The target is SdhE, an FAD assembly factor from Gammaproteobacteria.

Target sequence: MKDPANHDFFEHPEKLRWACRRGMLELDVLLGNFLSEAYPELAREDKKRFVALLNCSDPELFAWLMGSATPEDSDLARITEIIHSHALSRF

Starting minibinder sequence: QSLFEEKAEGLSDLAINIGVQLQLFLNKPLGLSEKQFLKIFDHYKEIADNPSDDYDKDADKIIEKHKETFKGKEKSVKKLRKFLKKLIVAMANQ

Folding the sequences together gives this model.
């Protein structure tokens, strides 16, 4: 069941950009670049996965995106891999 | 606050973006720690701020200085060398 607050991100794109600003430099750079460069072209289900990822804690996001941990949830694992692949392809 | 964030004070946006991407490349494919990343990033920055006329040799200098860190990872190091050259070019064209 979708959280009404999470659904609001699809209707209010500015809130999505705000949610990407985590206050941790590496996350802000990674998520901000992804939002600007890859998110618009994502399939709808992957956009939902990205929104769900943004509801996770900053320590979880850092471990998954910048560290070596992988989410146990398959939807979160999928979107973190998409984000990682985008970051490595930017050059 | 991460160690990279402390180091990033005073860096340009381009250098910060390069640092994040280098960290991802070193962490995920190569399994390097944040401290190992920071040593390599410092050396990259030193080289990229004063590149030679041969960017391949510049990338090789970084690989050679940190060769003990890369021991046993030679296949991934070939990809890293190409990536480092791209990063040096990006900084030089700033």
């Amino acid at each position: 069941m979708k959280d009404p607050a999470n659904h609001d991100f699809f209707e209010h794109p500015e809130k999505l950009r705000w949610a990407c600003r985590r206050g941790m430099l590496e996350l802000d750079v990674l998520l901000g670049n992804f939002l600007s460069e890859a998110y618009p072209e994502l399939a709808r289900e992957d956009k939902k996965r990205f929104v769900a990822l943004l509801n996770c804690s900053d320590p979880e996001l850092f471990a998954w995106l910048m560290g070596s941990a992988t989410p146990e949830d398959s939807d979160l694992a999928r979107i973190t891999e998409i984000i990682h692949s985008h970051a490595l392809s930017r050059f | 606050q991460s160690l990279f964030e402390e180091k990033a004070e005073g860096l340009s946006d381009l250098a910060i973006n390069i640092g994040v991407q280098l960290q991802l490349f070193l962490n995920k494919p190569l399994g390097l720690s944040e401290k190992q990343f920071l040593k390599i990033f410092d050396h990259y920055k030193e080289i990229a701020d004063n590149p030679s006329d041969d960017y391949d040799k510049d990338a090789d200098k970084i690989i050679e200085k940190h060769k003990e860190t890369f021991k046993g990872k030679e296949k991934s190091v070939k990809k890293l060398r190409k990536f480092l050259k791209k990063l040096i070019v990006a900084m030089a064209n700033q």

Every structure and binding outcome here is a computed prediction, and nothing has been measured.

Q: How would changing the binder's phenylalanine 4 to arginine and glutamate 5 to isoleucine affect its engagement with the target?

A: Predicted engagement is far weaker than for the starting design, our initial reference. Binder Phe4 rests against target Leu25 and Glu26, and binder Glu5 also leans on that leucine. Their replacements only graze these residues. Arginine might look like a good partner for the target's glutamate, but the lost packing seems to outweigh any electrostatic benefit.

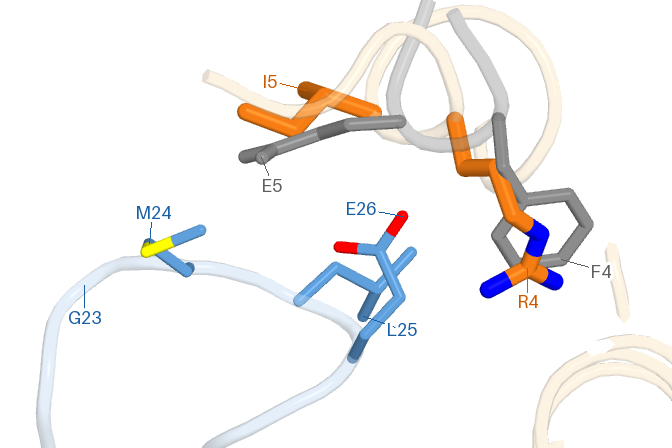
Phenylalanine 4 to arginine and glutamate 5 to isoleucine beside target Leu25 and Glu26, with old side chains gray, new ones orange and target residues blue. Each close-up shows one of several predicted models, with close polar atoms joined by dashes; only those that persist from model to model count as bonds in the text.

Q: Does changing phenylalanine 4 to lysine, leucine 87 to tryptophan and alanine 90 to isoleucine tend to improve or spoil binding?

A: It spoils predicted binding badly. The substitutions disturb two patches at once: binder Phe4 on target Leu25 and Glu26, and binder Leu87 and Ala90 near target Phe91. The mutant cannot be placed reliably on the target, so there are no new contacts to interpret.

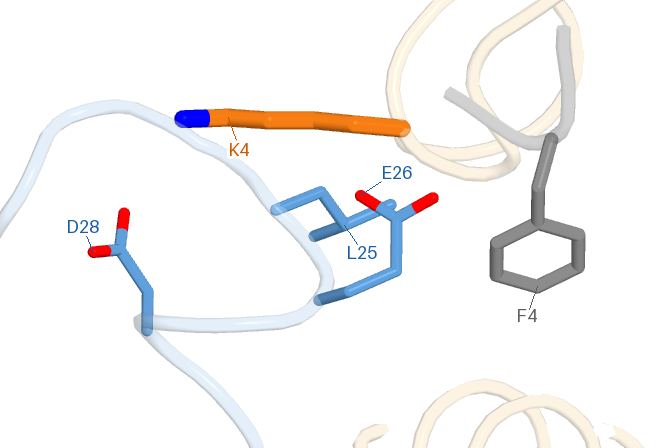
Phenylalanine 4 to lysine near target Leu25, Glu26 and Asp28, with the mutant laid onto the reference pose.

Q: Do valine 20 to phenylalanine, leucine 87 to phenylalanine and alanine 90 to leucine make the binder bind better?

A: No, it is predicted to bind much worse. In the reference, binder Val20 nestles among target Glu26, Val29 and Met66, while binder Leu87 meets target Phe91. All three replacements add bulk, so crowding is plausible, but the mutant has no dependable bound structure to confirm it.

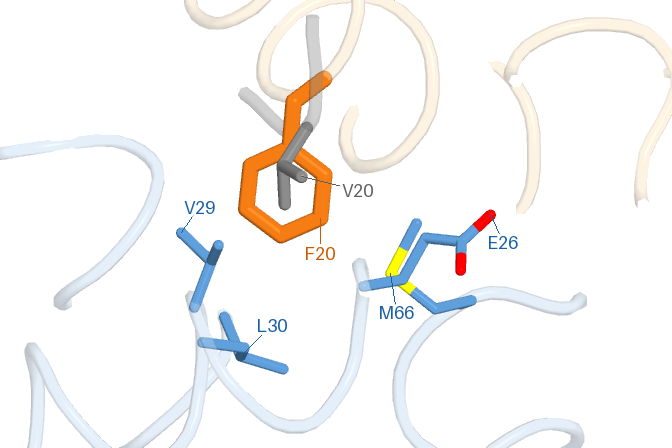
Valine 20 to phenylalanine among target Glu26, Val29, Leu30 and Met66.

Q: Is a mutant with phenylalanine 25 to isoleucine and lysine 45 to leucine at least as good as the reference?

A: Yes, it surpasses it in predicted binding and becomes the new reference. Binder Ile25 keeps the hydrophobic contact with target Leu88, which binder Gln21 and Phe83 now reach too. Position 45 has no lasting target contact before or after. Repacking around that target leucine may help, though neither substitution can take the credit alone.

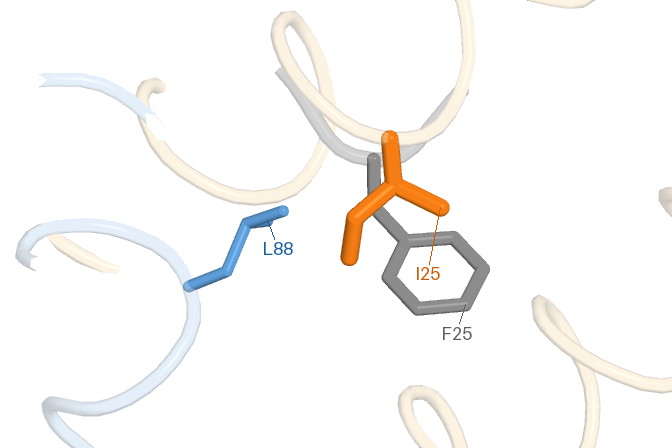
Phenylalanine 25 to isoleucine beside target Leu88.

Q: Is the effect on affinity of leucine 14 to phenylalanine, leucine 87 to glutamate and alanine 90 to glycine positive, negative or null?

A: The computed effect is strongly negative. Binder positions 14 and 87 still lie against target Phe91, while position 90 loses its faint touch. A carboxylate is a poor replacement for leucine against an aromatic ring, and glycine tends to loosen a helix, so both could contribute.

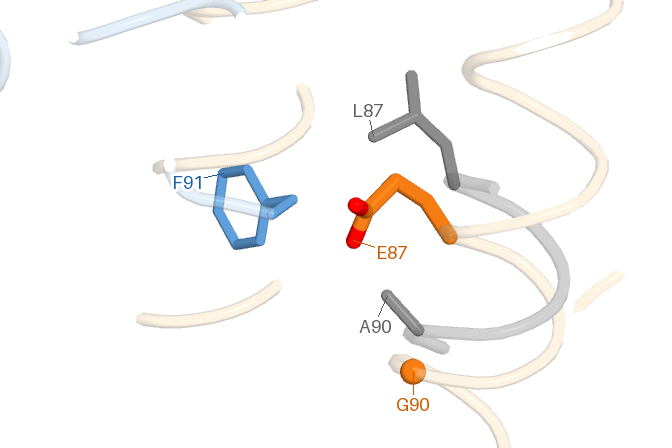
Leucine 87 to glutamate and alanine 90 to glycine around target Phe91.

Q: How would glutamine 23 to phenylalanine and isoleucine 25 to tryptophan change engagement?

A: They greatly weaken modelled engagement. The new rings keep the old partners, target Met66 and Leu88 respectively. However, binder Val20 loses target Met66, binder Gln21 loses target Leu88, and binder Leu24 loses target His84. The large side chains may be propping their helix away from the surface.

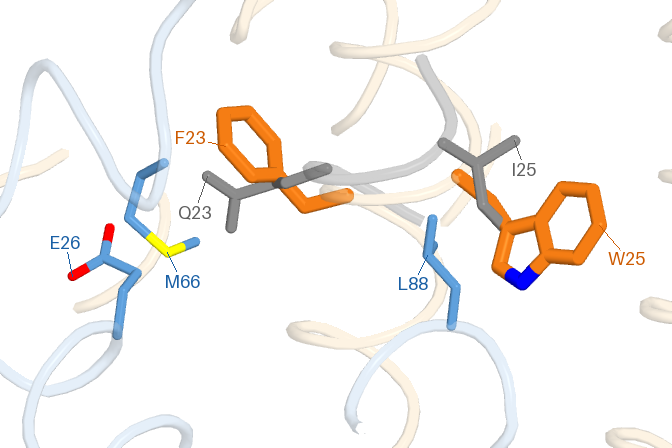
Glutamine 23 to phenylalanine and isoleucine 25 to tryptophan with target Glu26, Met66 and Leu88.

Q: Does phenylalanine 4 to isoleucine, on its own, improve or spoil binding?

A: It is expected to spoil it. Binder Ile4 still touches target Leu25, but trades packing against target Glu26 for a backbone hydrogen bond, and binder Glu5 slips off the leucine. Further hydrogen bonds to that glutamate, from binder Leu3 and Gln23, apparently cannot make up for the broad aromatic face.

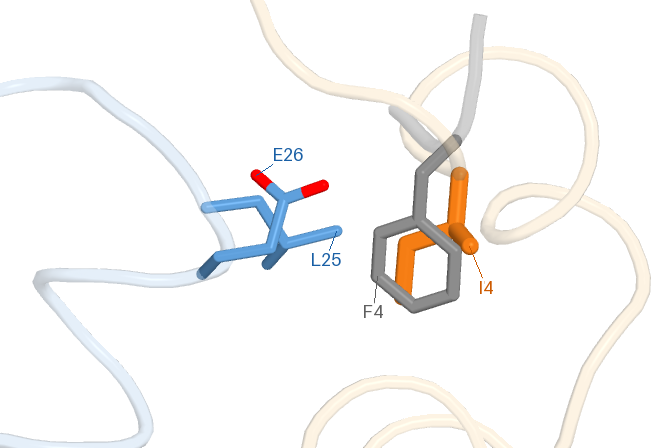
Phenylalanine 4 to isoleucine beside target Leu25 and Glu26.

Q: Does phenylalanine 4 to leucine make the binder bind better?

A: No, predicted binding goes down. Leucine only brushes target Leu25 and Glu26, where phenylalanine sits snugly. Together with the isoleucine mutant, this suggests that hydrophobicity is not enough at this spot on the first helix, and that the ring's reach and shape matter.

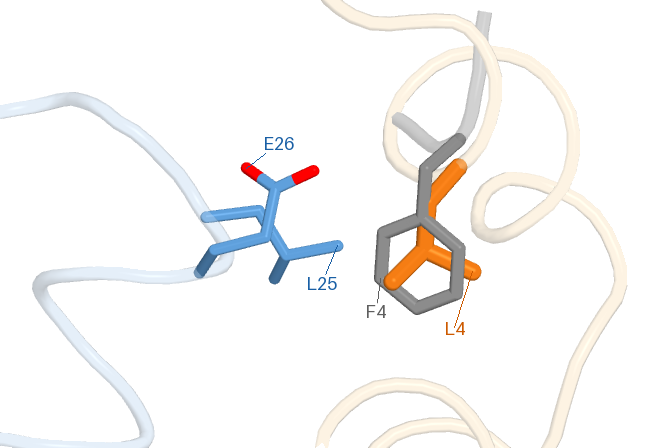
Phenylalanine 4 to leucine beside target Leu25 and Glu26.

Q: With glutamine 23 to asparagine and lysine 28 to isoleucine, does the binder clear the bar set by the reference?

A: No, its computed binding falls short. Binder Asn23 still meets target Met66. Binder Lys28 hydrogen bonds to the backbone of target Trp64 and Ala69, which an isoleucine side chain cannot do, and only its packing against target His84 survives. Losing those polar anchors is a likely cost, although the substitutions are not tested separately.

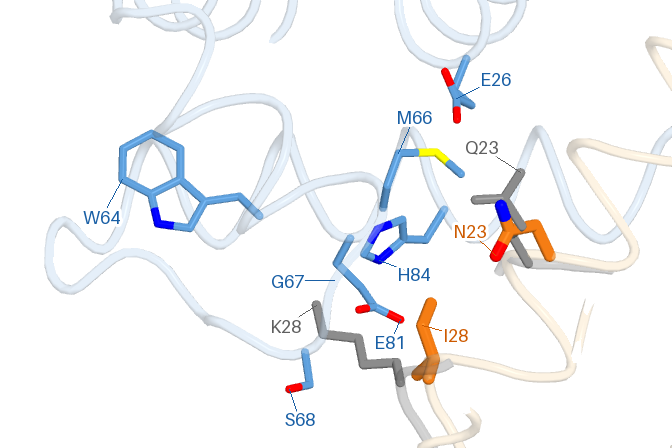
Lysine 28 to isoleucine and glutamine 23 to asparagine near target Trp64, Met66, Ser68 and His84.

Q: Is the effect of glutamine 21 to alanine on affinity positive, negative or null?

A: Positive in the prediction, and this mutant becomes the reference. Binder Ala21 keeps target Phe91 but gives up contact with target Leu88 and a hydrogen bond to the backbone of target Ala87. Some neighbouring contacts go too, yet binder Leu24, Asn27 and Phe83 gain target Leu30, Gly67 and Phe91 respectively. A small residue here may let the second helix settle more comfortably.

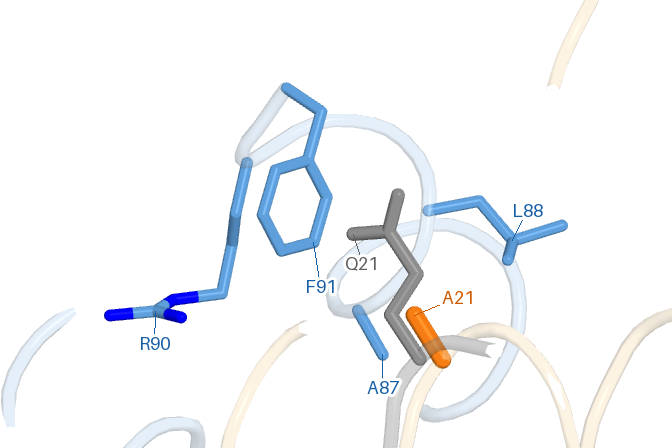
Glutamine 21 to alanine near target Ala87, Leu88, Arg90 and Phe91.

Q: What would asparagine 17 to threonine, isoleucine 18 to arginine and alanine 21 to threonine do to engagement?

A: They weaken predicted engagement sharply. Binder Asn17 hydrogen bonds to target Asn33 and Arg90, which the shorter threonine hardly reaches. Binder Arg18 only skims target Phe91, where isoleucine packs, although Thr21 stays in touch with the ring. The combined loss of polar and hydrophobic contacts probably explains the drop.

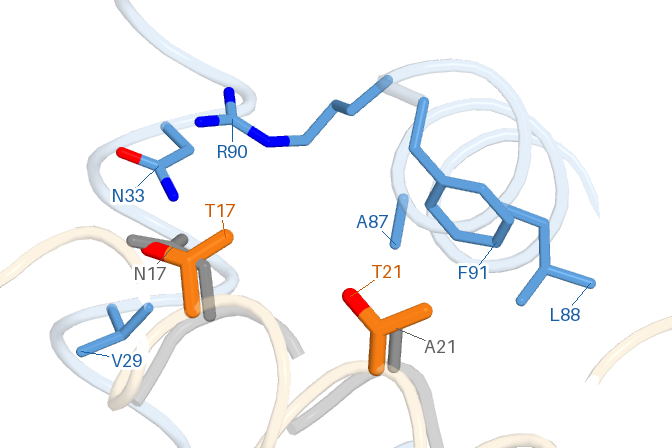
Asparagine 17 to threonine and alanine 21 to threonine near target Asn33, Arg90 and Phe91.

Q: Do serine 33 to aspartate, glutamate 34 to alanine and threonine 69 to glutamate tend to improve or spoil binding?

A: They seem to do neither in the model, so the reference stays. Removing binder Glu34 takes a negative charge away from target Glu26, with no evident reward in this combination. The other two positions make no steady contact with the target.

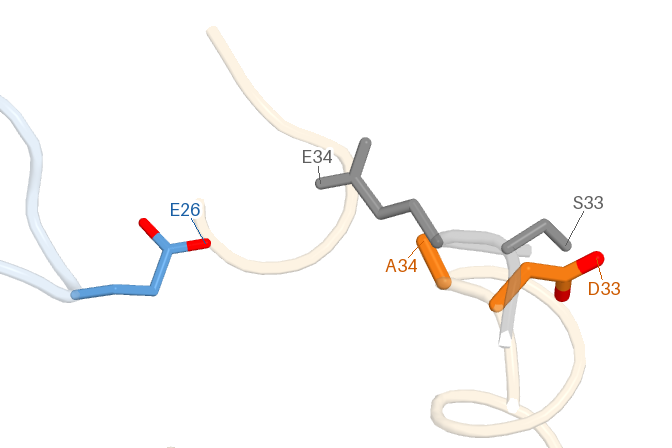
Glutamate 34 to alanine and serine 33 to aspartate, shown with target Glu26.

Q: Do glutamate 9 to lysine, isoleucine 25 to phenylalanine and proline 29 to asparagine make the binder bind better?

A: Yes, predicted binding goes up, and all three enter the reference. Binder Ile25 has only a glancing contact with target Leu88 by now, whereas the restored phenylalanine packs against it, joined by binder Leu24. Positions 9 and 29 stay off the target, though replacing a helical proline could relax the backbone. Their separate contributions are unknown.

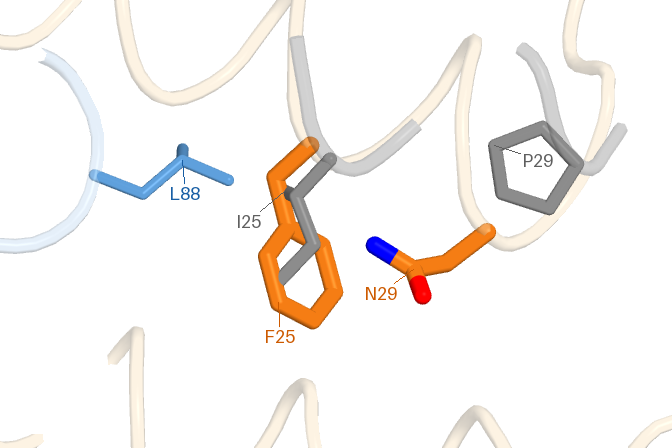
Isoleucine 25 to phenylalanine and proline 29 to asparagine near target Leu88.

Q: Does a mutant with valine 20 to isoleucine, asparagine 27 to alanine and phenylalanine 83 to leucine measure up to the reference?

A: Yes, it roughly matches it in predicted binding, without replacing it. Binder Ile20 keeps target Glu26, Val29, Leu30 and Met66, and binder Leu83 keeps target Leu88. Alanine at 27 forfeits a hydrogen bond to the backbone of target Met66, which appears dispensable in this setting.

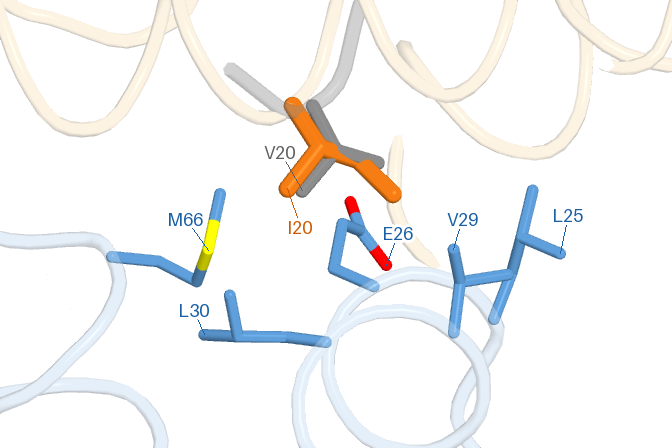
Valine 20 to isoleucine among target Glu26, Val29, Leu30 and Met66.

Q: Is the effect of leucine 24 to arginine and phenylalanine 83 to aspartate positive, negative or null?

A: Strongly negative for modelled affinity. Binder Leu24 normally lies against target Met66, His84 and Leu88, with binder Phe83 also on that leucine. In the mutant the binder sits differently, with its Arg24 by target Arg21, Arg22 and Gly23, and its Asp83 near the like charge of target Glu26. The original, largely hydrophobic patch seems unable to accommodate the two charges.

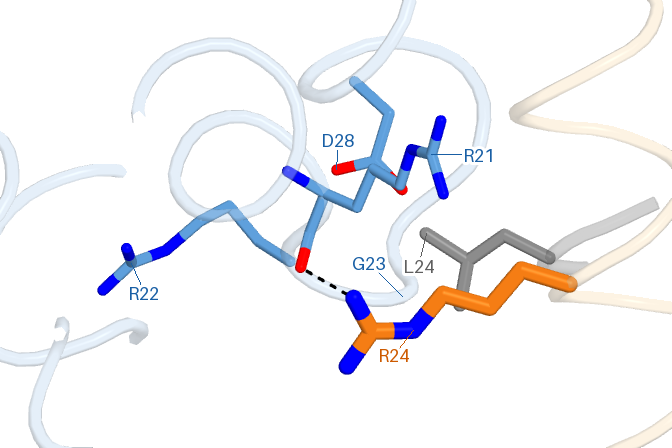
Leucine 24 to arginine near target Arg21, Arg22 and Gly23, with the old binder laid onto the new pose.

Q: How would alanine 21 to phenylalanine, leucine 24 to histidine and asparagine 27 to tryptophan change engagement?

A: Predicted engagement becomes far weaker. The newcomers find plenty to touch: binder Phe21 spreads from target Val29 to Phe91, and binder His24 hydrogen bonds to target His84, which binder Trp27 also reaches. But binder Val20 loses target Leu30 and Met66, and binder Asn17 loses its bond to target Arg90. The added bulk seems to displace better-fitting contacts.

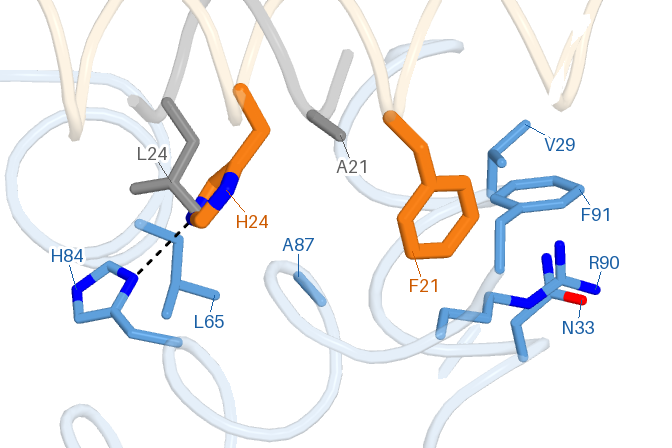
Leucine 24 to histidine and alanine 21 to phenylalanine with target Val29, His84, Ala87 and Phe91.

Q: Do asparagine 29 to phenylalanine and leucine 45 to lysine help or harm binding?

A: Neither, by the prediction, and the reference is kept. Binder Phe29 adds a contact with target Leu88, while position 45 remains off the interface. That target leucine already has binder Leu24, Phe25 and Phe83 around it, so another partner may add little.

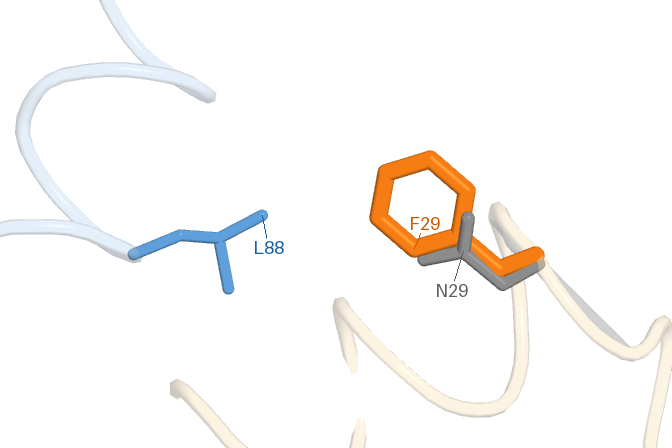
Asparagine 29 to phenylalanine beside target Leu88.

Q: Do glutamine 23 to serine and aspartate 42 to glutamate make the binder bind better?

A: No, computed binding stays about the same, and neither is carried forward. Binder Ser23 scarcely reaches target Met66, where glutamine packs, and position 42 has no stable target contact either way. The glutamine's packing therefore looks like a minor contribution.

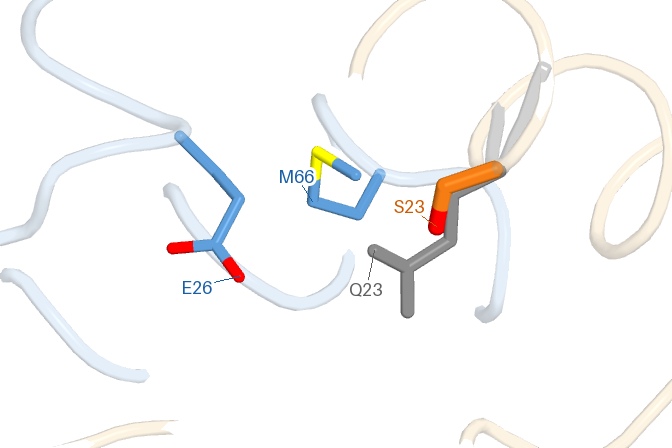
Glutamine 23 to serine near target Glu26 and Met66.

Q: Is a mutant with isoleucine 18 to methionine and alanine 21 to leucine at least as good as the reference?

A: No, it falls short in predicted binding. Both binder positions keep target Phe91, and Leu21 adds target Ala87. Along the same helix, however, binder Val20 loses target Leu30, and binder Leu24 and Asn27 lose their hold on target Met66. This fits the idea that bulk at 21 shifts the helix, though the methionine may share the blame.

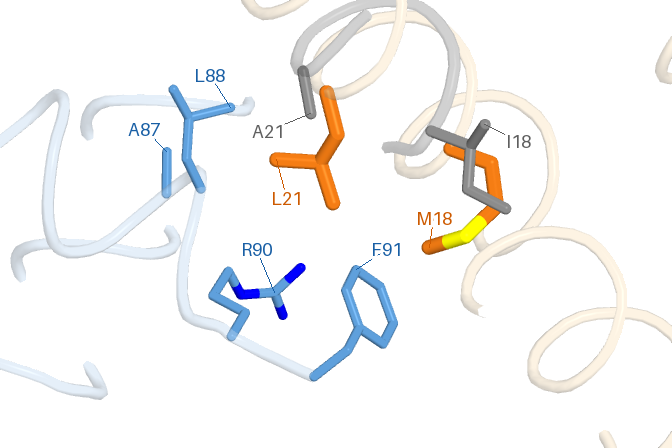
Alanine 21 to leucine and isoleucine 18 to methionine near target Ala87, Leu88, Arg90 and Phe91.

The best design overall carries glutamate 9 to lysine, glutamine 21 to alanine, proline 29 to asparagine and lysine 45 to leucine, with position 25 back at phenylalanine. It is predicted to bind far better than the start, and its interface is modelled with confidence.

Final sequence: QSLFEEKAKGLSDLAINIGVALQLFLNKNLGLSEKQFLKIFDHYLEIADNPSDDYDKDADKIIEKHKETFKGKEKSVKKLRKFLKKLIVAMANQ

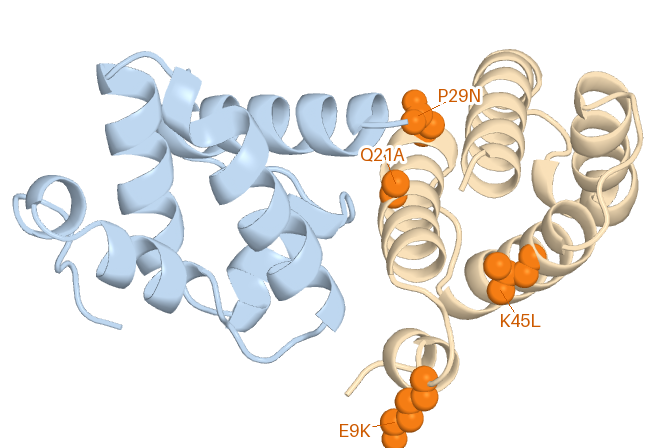
The whole final complex, with the target pale blue, the binder pale orange and side chains that differ from the start as orange spheres.

The predictions favor a binder whose second helix lies close along SdhE. That means a small alanine at 21 facing target Phe91, valine or isoleucine at 20 against target Val29, Leu30 and Met66, and leucine at 24 between target Met66, His84 and Leu88. Hydrophobic binder residues at 25 and 83 cover target Leu88, and those at 18 and 87 cover target Phe91. At binder position 4, phenylalanine suits target Leu25 and Glu26 better than either aliphatic alternative tried.

The polar residues that look worth keeping are binder Asn17, bonded to target Asn33 and Arg90, and binder Lys28, which in the final model forms a salt bridge with target Glu81 and a hydrogen bond with target His84. Binder positions 23 and 27 seem to tolerate smaller side chains.

The predictions disfavor charges on the hydrophobic patches and bulky additions at binder positions 20, 21 and 23, though much of that evidence comes from combined substitutions. On this target, a larger side chain can gain contacts of its own while costing its neighbours theirs.